# Changing a minibinder against a DUF59 protein

The target was a DUF59 domain-containing protein from Oceanispirochaeta.

Target sequence: MEDSLKDKKEIENSFFEQLGEIYDPEIMAPITDLGLIYRIELKEDKSVEVDFTLTYPGCPWGPVLEKSIRKTLKRKNEWLDDVKTSMVFDPPWQVQFAKEELRIAMGYPI

Starting binder: MSEEQMRKMLENNLIIAIENLLKADYELAYDQMEDTVDMFKIMKLTDEQVEKLVFETGKKHIGEERARELVKELMEMLQ

Backbone model:
Amino acid sequence: MEDSLKDKKEIENSFFEQLGEIYDPEIMAPITDLGLIYRIELKEDKSVEVDFTLTYPGCPWGPVLEKSIRKTLKRKNEWLDDVKTSMVFDPPWQVQFAKEELRIAMGYPI
Amino acid sequence: MSEEQMRKMLENNLIIAIENLLKADYELAYDQMEDTVDMFKIMKLTDEQVEKLVFETGKKHIGEERARELVKELMEMLQ
């Protein structure tokens, strides 16, 4: 039981790291550094749920990002039966969700 | 979002893929090329608009010869 939970967390952490390959084409930074990934949860049925957001609603890149998340996790984890993505805006993304060095590069106060 | 901002976003998608091609990370680069093609379709670019954007962006980053190869590859993927 405890080993299963540790394995789950380690797997979910690996998913998060894998998504760092995906860049936001407006800001030119990894989506993980921007704080665009709100939740990753591996399910017992070998599916993974991913809640993600955009820096602003209505960005036309949104559907492409959603597909890119699914492709990346499926490609790197062929054992997964499904990747279920949800584009969410609650809470709305805020610049404070991005890593500090990225906020400095974007010109925001620390 | 303005048309200029959308064109810049498309150019940036291409730059991301090109940089991974240059690093020989071909699996990631082709994945990003697919994402770029998806953006072309969403934005309903004509074949002529795609060819121009890809060639001009590629020429700046990988030179004319390689840019022509990139155009050919992306146009085939667009089919």

All the structures and outcomes we will discuss came from computation, and none was measured in the laboratory.

## 1. p.Asp35Lys and p.Met43Gln

With p.Asp35Lys and p.Met43Gln in place, predicted engagement was far worse than for the starting design, our first template, or best design so far. In the binder's second helix, Asp35 had formed a salt bridge with target Lys71, hydrogen-bonded to Ser68 and rested against Val64, while Met43 had covered target Pro60. The mutant could not be placed reliably. Lysine facing lysine suggested repulsion, although either change could have contributed.

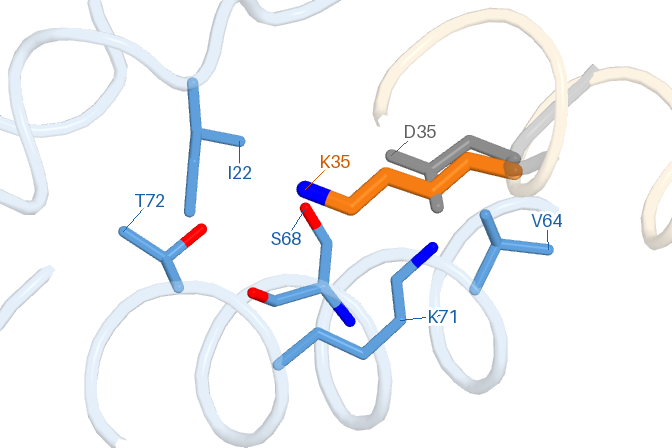
Here p.Asp35Lys is laid onto the earlier pose, with the old side chain gray, the new one orange, and target residues including Val64, Ser68 and Lys71 blue. Here and below, any dashes link polar atoms that lie close in one sampled model; a bond that most other predictions lack is treated as absent in the text.

## 2. p.Ile16Glu and p.Asp35Ser

Modeling suggested that, upon p.Ile16Glu and p.Asp35Ser, the binder lost much of its affinity. Ile16, in the first helix, had nestled against target Tyr23, Pro25 and Met28, a largely nonpolar patch ill suited to a charge. Serine at binder position 35, meanwhile, could not form a salt bridge with target Lys71. Both helices may therefore have lost their grip, but no trustworthy complex emerged to show it. The template stayed.

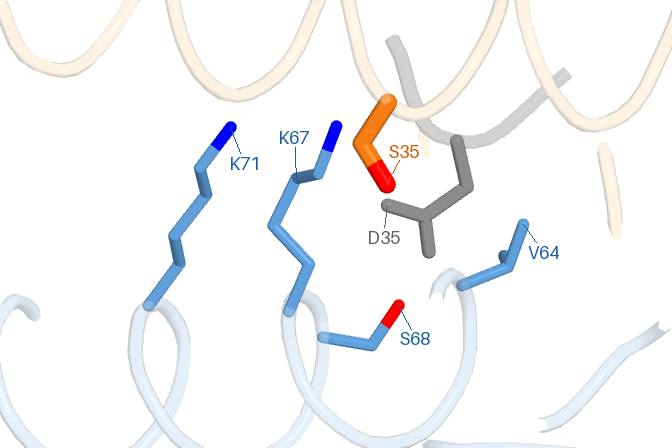
The change p.Asp35Ser is shown with target Val64, Lys67, Ser68 and Lys71.

## 3. p.Glu34Tyr and p.Ile42Tyr

Predicted binding after p.Glu34Tyr and p.Ile42Tyr was far weaker. In the second helix, Glu34 had paired with target Lys71, and Ile42 had only grazed target Pro60, Pro63 and Val64. Perhaps the lost charge mattered, or perhaps a bulky ring found no room. Without a dependable pose the cause remained open, and neither change was kept.

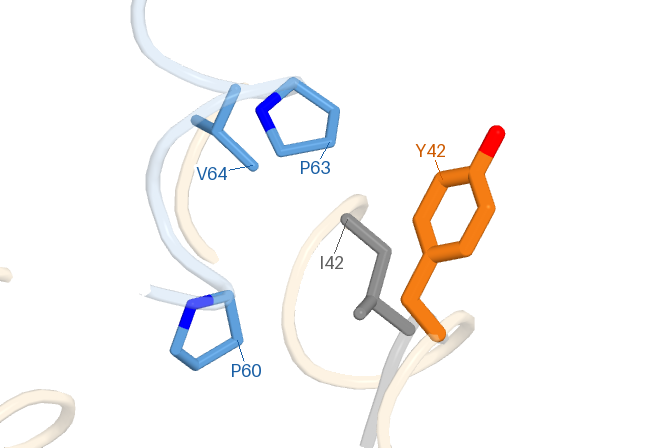
Overlaid on the earlier pose, p.Ile42Tyr appears with target Pro60, Pro63 and Val64.

## 4. p.Glu19Arg and p.Asp31Gln

With p.Glu19Arg and p.Asp31Gln in place, the target was predicted to be engaged better than by the template. Asp31, in the second helix, had made a salt bridge with target Arg75 and a backbone hydrogen bond with Lys71. Glutamine, longer and able to both donate and accept hydrogen bonds, bonded to target Ser68, Thr72 and Arg75 while leaning on Lys71.

In the first helix, Glu19 had lacked a steady partner, and Arg19 just brushed target Met28. Binder Asp25 also came near the like-charged target Glu21. We cannot divide the credit from this mutant alone, which became the new template.

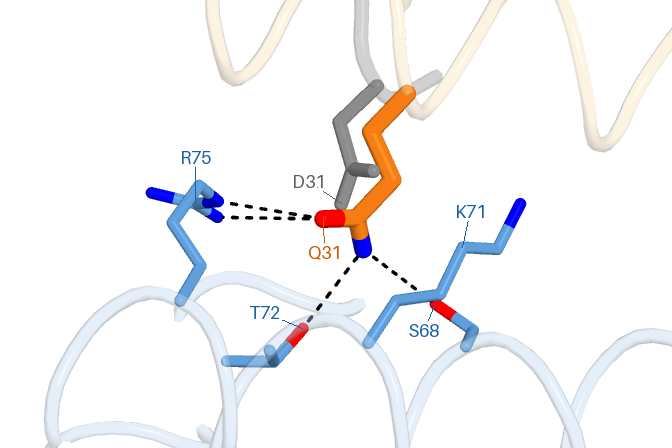
We see p.Asp31Gln among target Ser68, Lys71, Thr72 and Arg75.

## 5. p.Gln31Asp and p.Met43Phe

The calculations suggested that, upon p.Gln31Asp and p.Met43Phe, the binder roughly retained its affinity. Asp31 recovered its earlier bonds to target Lys71 and Arg75, and Phe43 lay on target Pro60 as methionine had. A salt bridge may have been a fair trade for glutamine's hydrogen bonds, or the two changes may have offset each other. The template kept Gln31 and Met43.

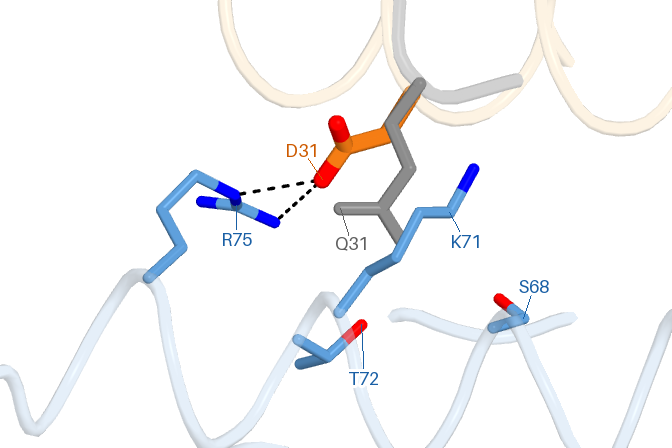
The reversal p.Gln31Asp is drawn with target Ser68, Lys71, Thr72 and Arg75.

## 6. p.Met43Phe

Computed binding after p.Met43Phe alone was about the same, and the change was not adopted. Either nonpolar side chain could cover the ring of target Pro60. Notice what this implied for the previous mutant: if phenylalanine was neutral, returning to Asp31 probably cost little. The gain in mutant 4 may thus have owed more to binder position 19 than its sparse contacts suggested.

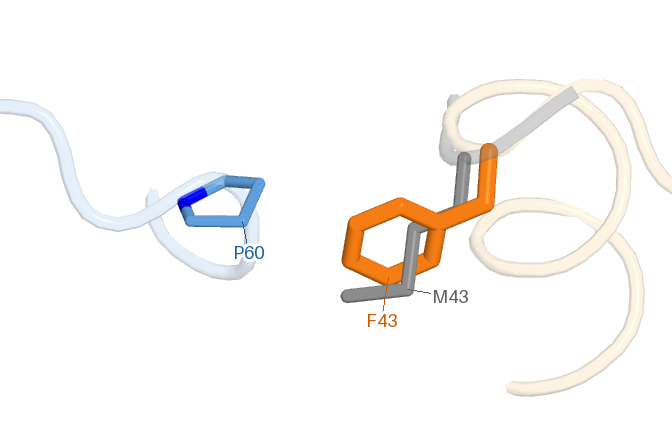
This view shows p.Met43Phe beside target Pro60.

## 7. p.Leu28Tyr

With p.Leu28Tyr in place, modeled engagement was far worse than the template's. Leu28, in the second helix, had rested against target Glu21; tyrosine kept that contact and reached target Arg75 too. The contacts did not explain the loss, though the larger, stiffer ring may have fitted awkwardly. Touching more of the target was no guarantee of improvement, and leucine stayed.

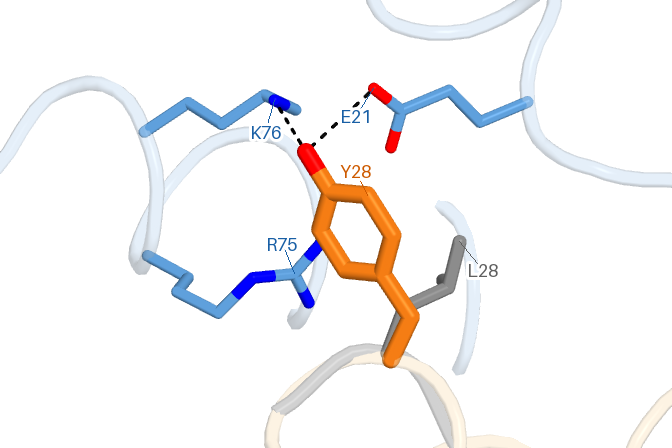
Target Glu21, Arg75 and Lys76 accompany p.Leu28Tyr.

## 8. p.Asp35Lys

Modeling indicated that, upon p.Asp35Lys alone, the binder lost a great deal of affinity. As in mutant 1, no convincing arrangement was found, but this time a single change sufficed. Aspartate had suited the hydroxyl of target Ser68 and the positive charge of Lys71. A long, positive side chain presumably disrupted that pairing and turned attraction into repulsion. The template retained Asp35.

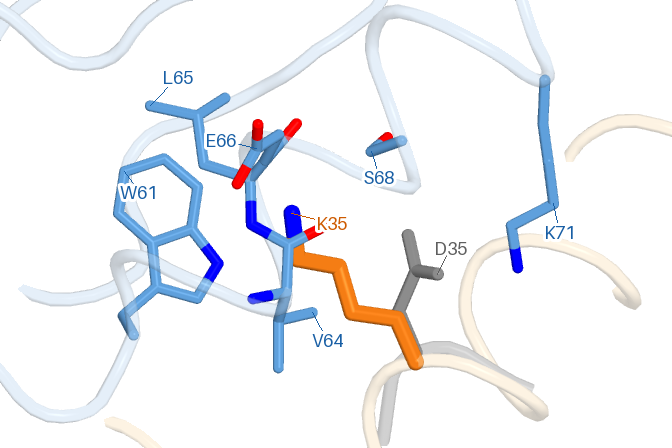
Superimposed on the earlier pose, p.Asp35Lys is shown with target residues including Trp61, Val64, Ser68 and Lys71.

## 9. p.Met9Phe and p.Ala24Gly

Binding after p.Met9Phe and p.Ala24Gly was predicted to be stronger. Met9, in the first helix, had contacted target Pro25 and Glu26. Phenylalanine held on to both and added target Trp61, a natural partner for an aromatic ring. Binder position 24, in a loop, made no lasting contact before or after. The new packing was the likelier explanation, but glycine's flexibility could also have helped. Both changes entered the template.

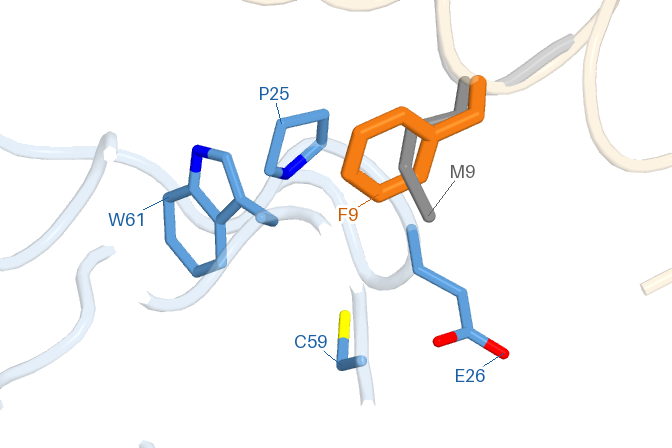
Here is p.Met9Phe with target Pro25, Glu26, Cys59 and Trp61.

## 10. p.Ile15Glu and p.Arg19Tyr

With p.Ile15Glu and p.Arg19Tyr in the first helix, predicted engagement was worse than the template's. Ile15 had packed against target Met28, which glutamate hardly reached, and Tyr19 lost arginine's faint contact with the same residue. A carboxylate was plausibly a poor neighbor for that nonpolar side chain, although the two effects were not separated. Both changes were dropped.

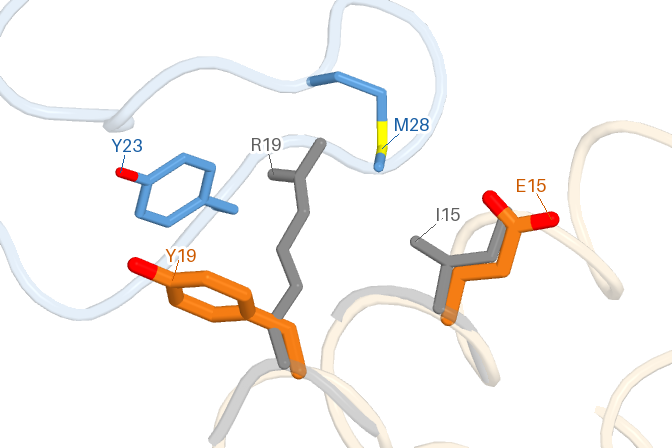
The changes p.Ile15Glu and p.Arg19Tyr appear with target Tyr23 and Met28.

## 11. p.Asn13Met

The modeling suggested that, upon p.Asn13Met, the binder gained affinity. This first-helix position lay against target Pro25 both before and after, so the difference may have been chemical: methionine offered proline a nonpolar surface, whereas asparagine had presented an amide that prefers water. The gain came even though binder Ile15 loosened its contact with target Met28. Met13 was carried forward.

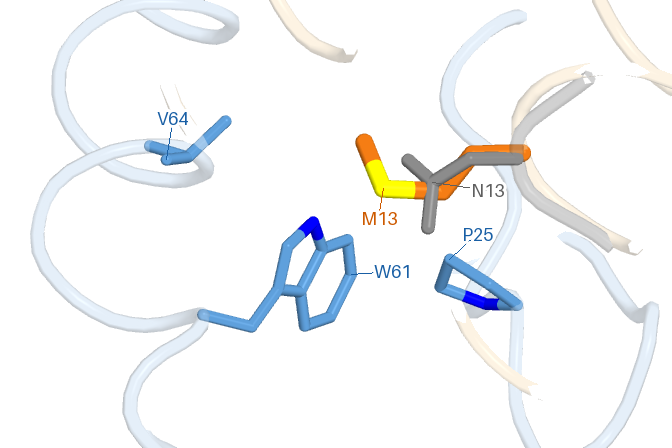
We see p.Asn13Met alongside target Pro25, Trp61 and Val64.

## 12. p.Ile15Met

Expected binding after p.Ile15Met was essentially unchanged. By now Ile15 only skimmed target Met28, and methionine found no consistent partner. Binder Met39 also slipped away from target Val64, with no evident net cost. Position 15 seemed peripheral in this template, at least for an exchange between nonpolar residues, and isoleucine remained.

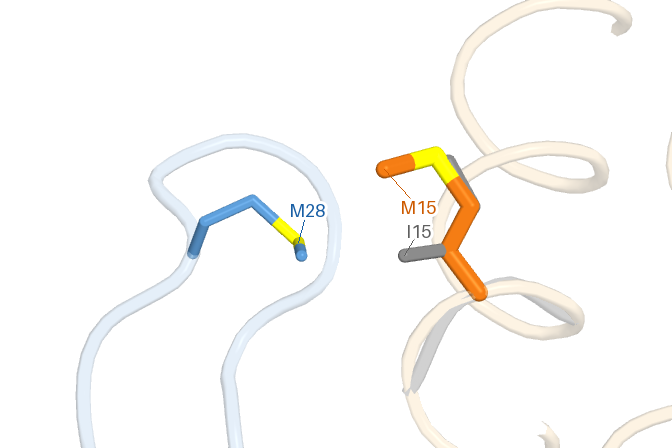
The change p.Ile15Met is drawn with target Met28.

## 13. p.Arg19Phe and p.Leu28Asn

With p.Arg19Phe and p.Leu28Asn in place, the target was engaged, by prediction, about as well as by the template. Phe19 had no stable contact, and Asn28 only lightly touched target Glu21 and Arg75. Possibly in compensation, binder Glu27 formed a salt bridge with target Arg75, and binder Ile15 settled back onto target Met28.

Arginine thus seemed dispensable at position 19, hinting that any earlier benefit there came from removing glutamate. Position 28, in this pairing, accepted a residue near leucine's size. Neither change was kept.

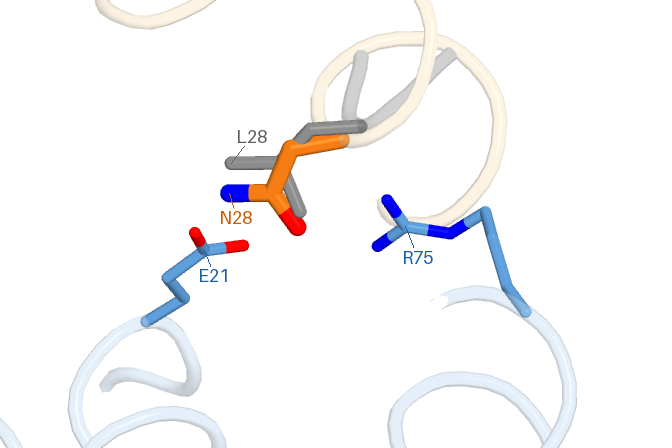
This view shows p.Leu28Asn with target Glu21 and Arg75.

## 14. p.Met1Gln and p.Glu27Phe

Modeling suggested that, upon p.Met1Gln and p.Glu27Phe, the binder kept about the same affinity. At its amino terminus, glutamine turned a glancing contact with target Tyr56 into a hydrogen bond. In the second helix, Phe27 largely gave up glutamate's packing against target Arg75. Binder Met6 and Ile15 gained contacts with target Pro60 and Met28, respectively. These shifts either balanced out or mattered little, and the template stood.

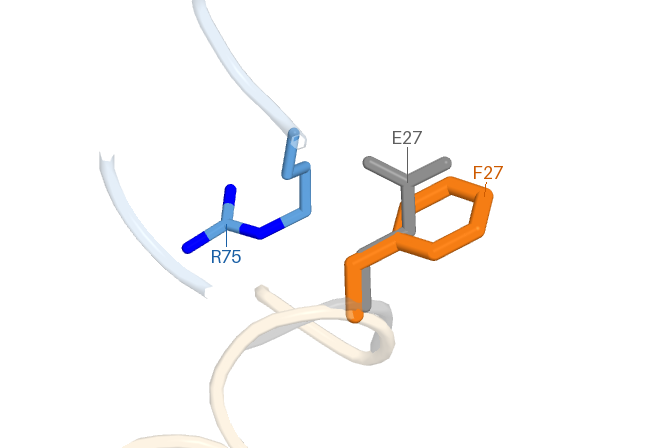
Target Arg75 is shown beside p.Glu27Phe.

## 15. p.Asn12Tyr and p.Asp38Asn

Predicted binding after p.Asn12Tyr and p.Asp38Asn was much weaker. Asn12, in the first helix, had hydrogen-bonded to the backbone of target Pro25 while fitting against that proline and Met28. Asp38, in the second, had formed a salt bridge with target Lys67. Tyrosine was probably too large to reproduce the first interaction, and asparagine lacked the charge for the second. The mutant's placement was too uncertain to read, and either change could have been responsible. Both were discarded.

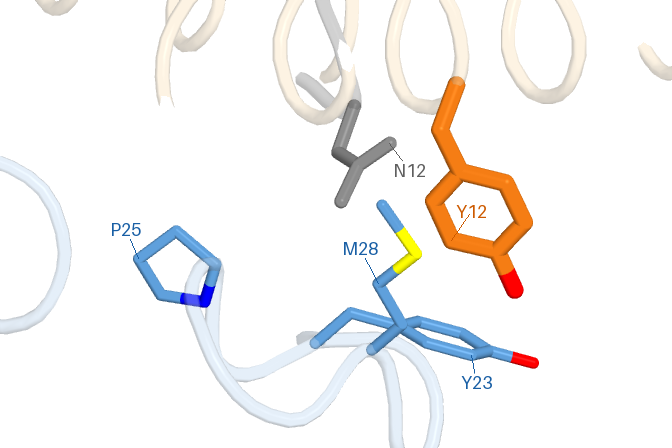
Here p.Asn12Tyr appears with target Tyr23, Pro25 and Met28.

## 16. p.Asn12Lys and p.Ile16Tyr

With p.Asn12Lys and p.Ile16Tyr in place, computed engagement was worse than the template's. Lys12 still lay against target Pro25 and Met28 but lost the backbone hydrogen bond. Tyr16 kept target Tyr23 and Met28 but let go of Pro25. Elsewhere, binder Met1 reached target Pro60, and binder Asp25 moved clear of target Glu21. Those apparent benefits were presumably outweighed by the poorer fit around the proline, so the template was unchanged.

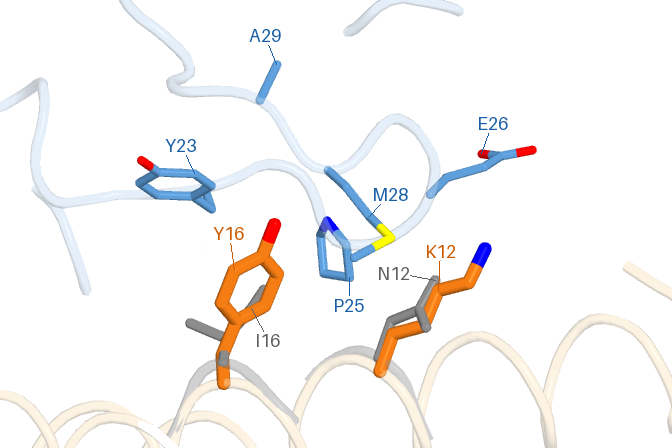
The changes p.Ile16Tyr and p.Asn12Lys are drawn with target Tyr23, Pro25, Glu26, Met28 and Ala29.

## 17. p.Glu34Gln and p.Ile42Leu

The calculations suggested that, upon p.Glu34Gln and p.Ile42Leu, the binder more or less retained its affinity. Gln34 gave up the salt bridge and scarcely reached target Lys71, while Leu42, like isoleucine, just grazed target Pro60 and Val64. That bridge therefore looked dispensable, which made tyrosine's bulk a likelier cause of the loss in mutant 3. Neither change was adopted.

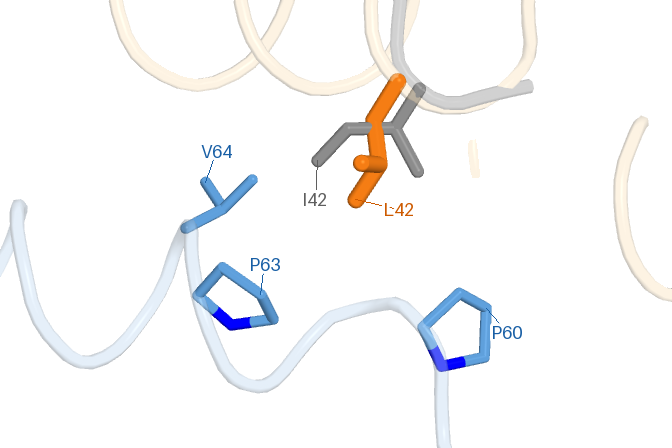
We see p.Ile42Leu near target Pro60, Pro63 and Val64.

## The final design and what the predictions favored

The best design was mutant 11, carrying p.Met9Phe, p.Asn13Met, p.Glu19Arg, p.Ala24Gly and p.Asp31Gln. Its predicted binding was far better than the starting design's, and its interface was modeled with confidence.

Final binder: MSEEQMRKFLENMLIIAIRNLLKGDYELAYQQMEDTVDMFKIMKLTDEQVEKLVFETGKKHIGEERARELVKELMEMLQ

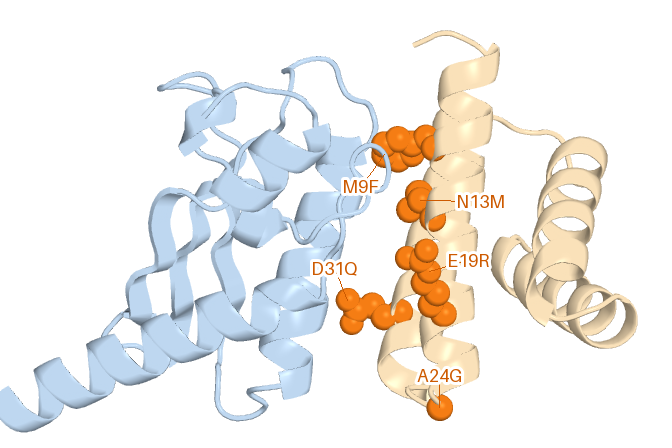
The whole final complex shows the target in pale blue and the binder in pale orange, with side chains that differ from the start as orange spheres.

So what did this target want? Around its Tyr23, Pro25 and Met28, the predictions favored close, mostly nonpolar packing from the binder's first helix: methionine at 13, isoleucine at 16, and phenylalanine at 9, which also reached target Trp61. Among them sat the small amide of binder Asn12, bonded to the target's backbone. Of these, only Met13 showed its benefit in isolation.

From the second helix, the predictions most clearly favored Asp35, facing target Ser68 and Lys71. Binder Asp38 paired with target Lys67, though it was never tested alone, and the nonpolar Met39 and Met43 together covered target Pro60, Trp61 and Val64. There appeared to be room for glutamine or aspartate at binder position 31, glutamate or glutamine at 34, and methionine or phenylalanine at 43.

The clearest things to avoid were lysine at binder position 35 and tyrosine at 28. With less certainty, because the changes came in pairs, the predictions also disfavored glutamate at 15, 16 or 19, serine at 35, replacing Asn12, neutralizing Asp38, and tyrosine at 16, 34 or 42.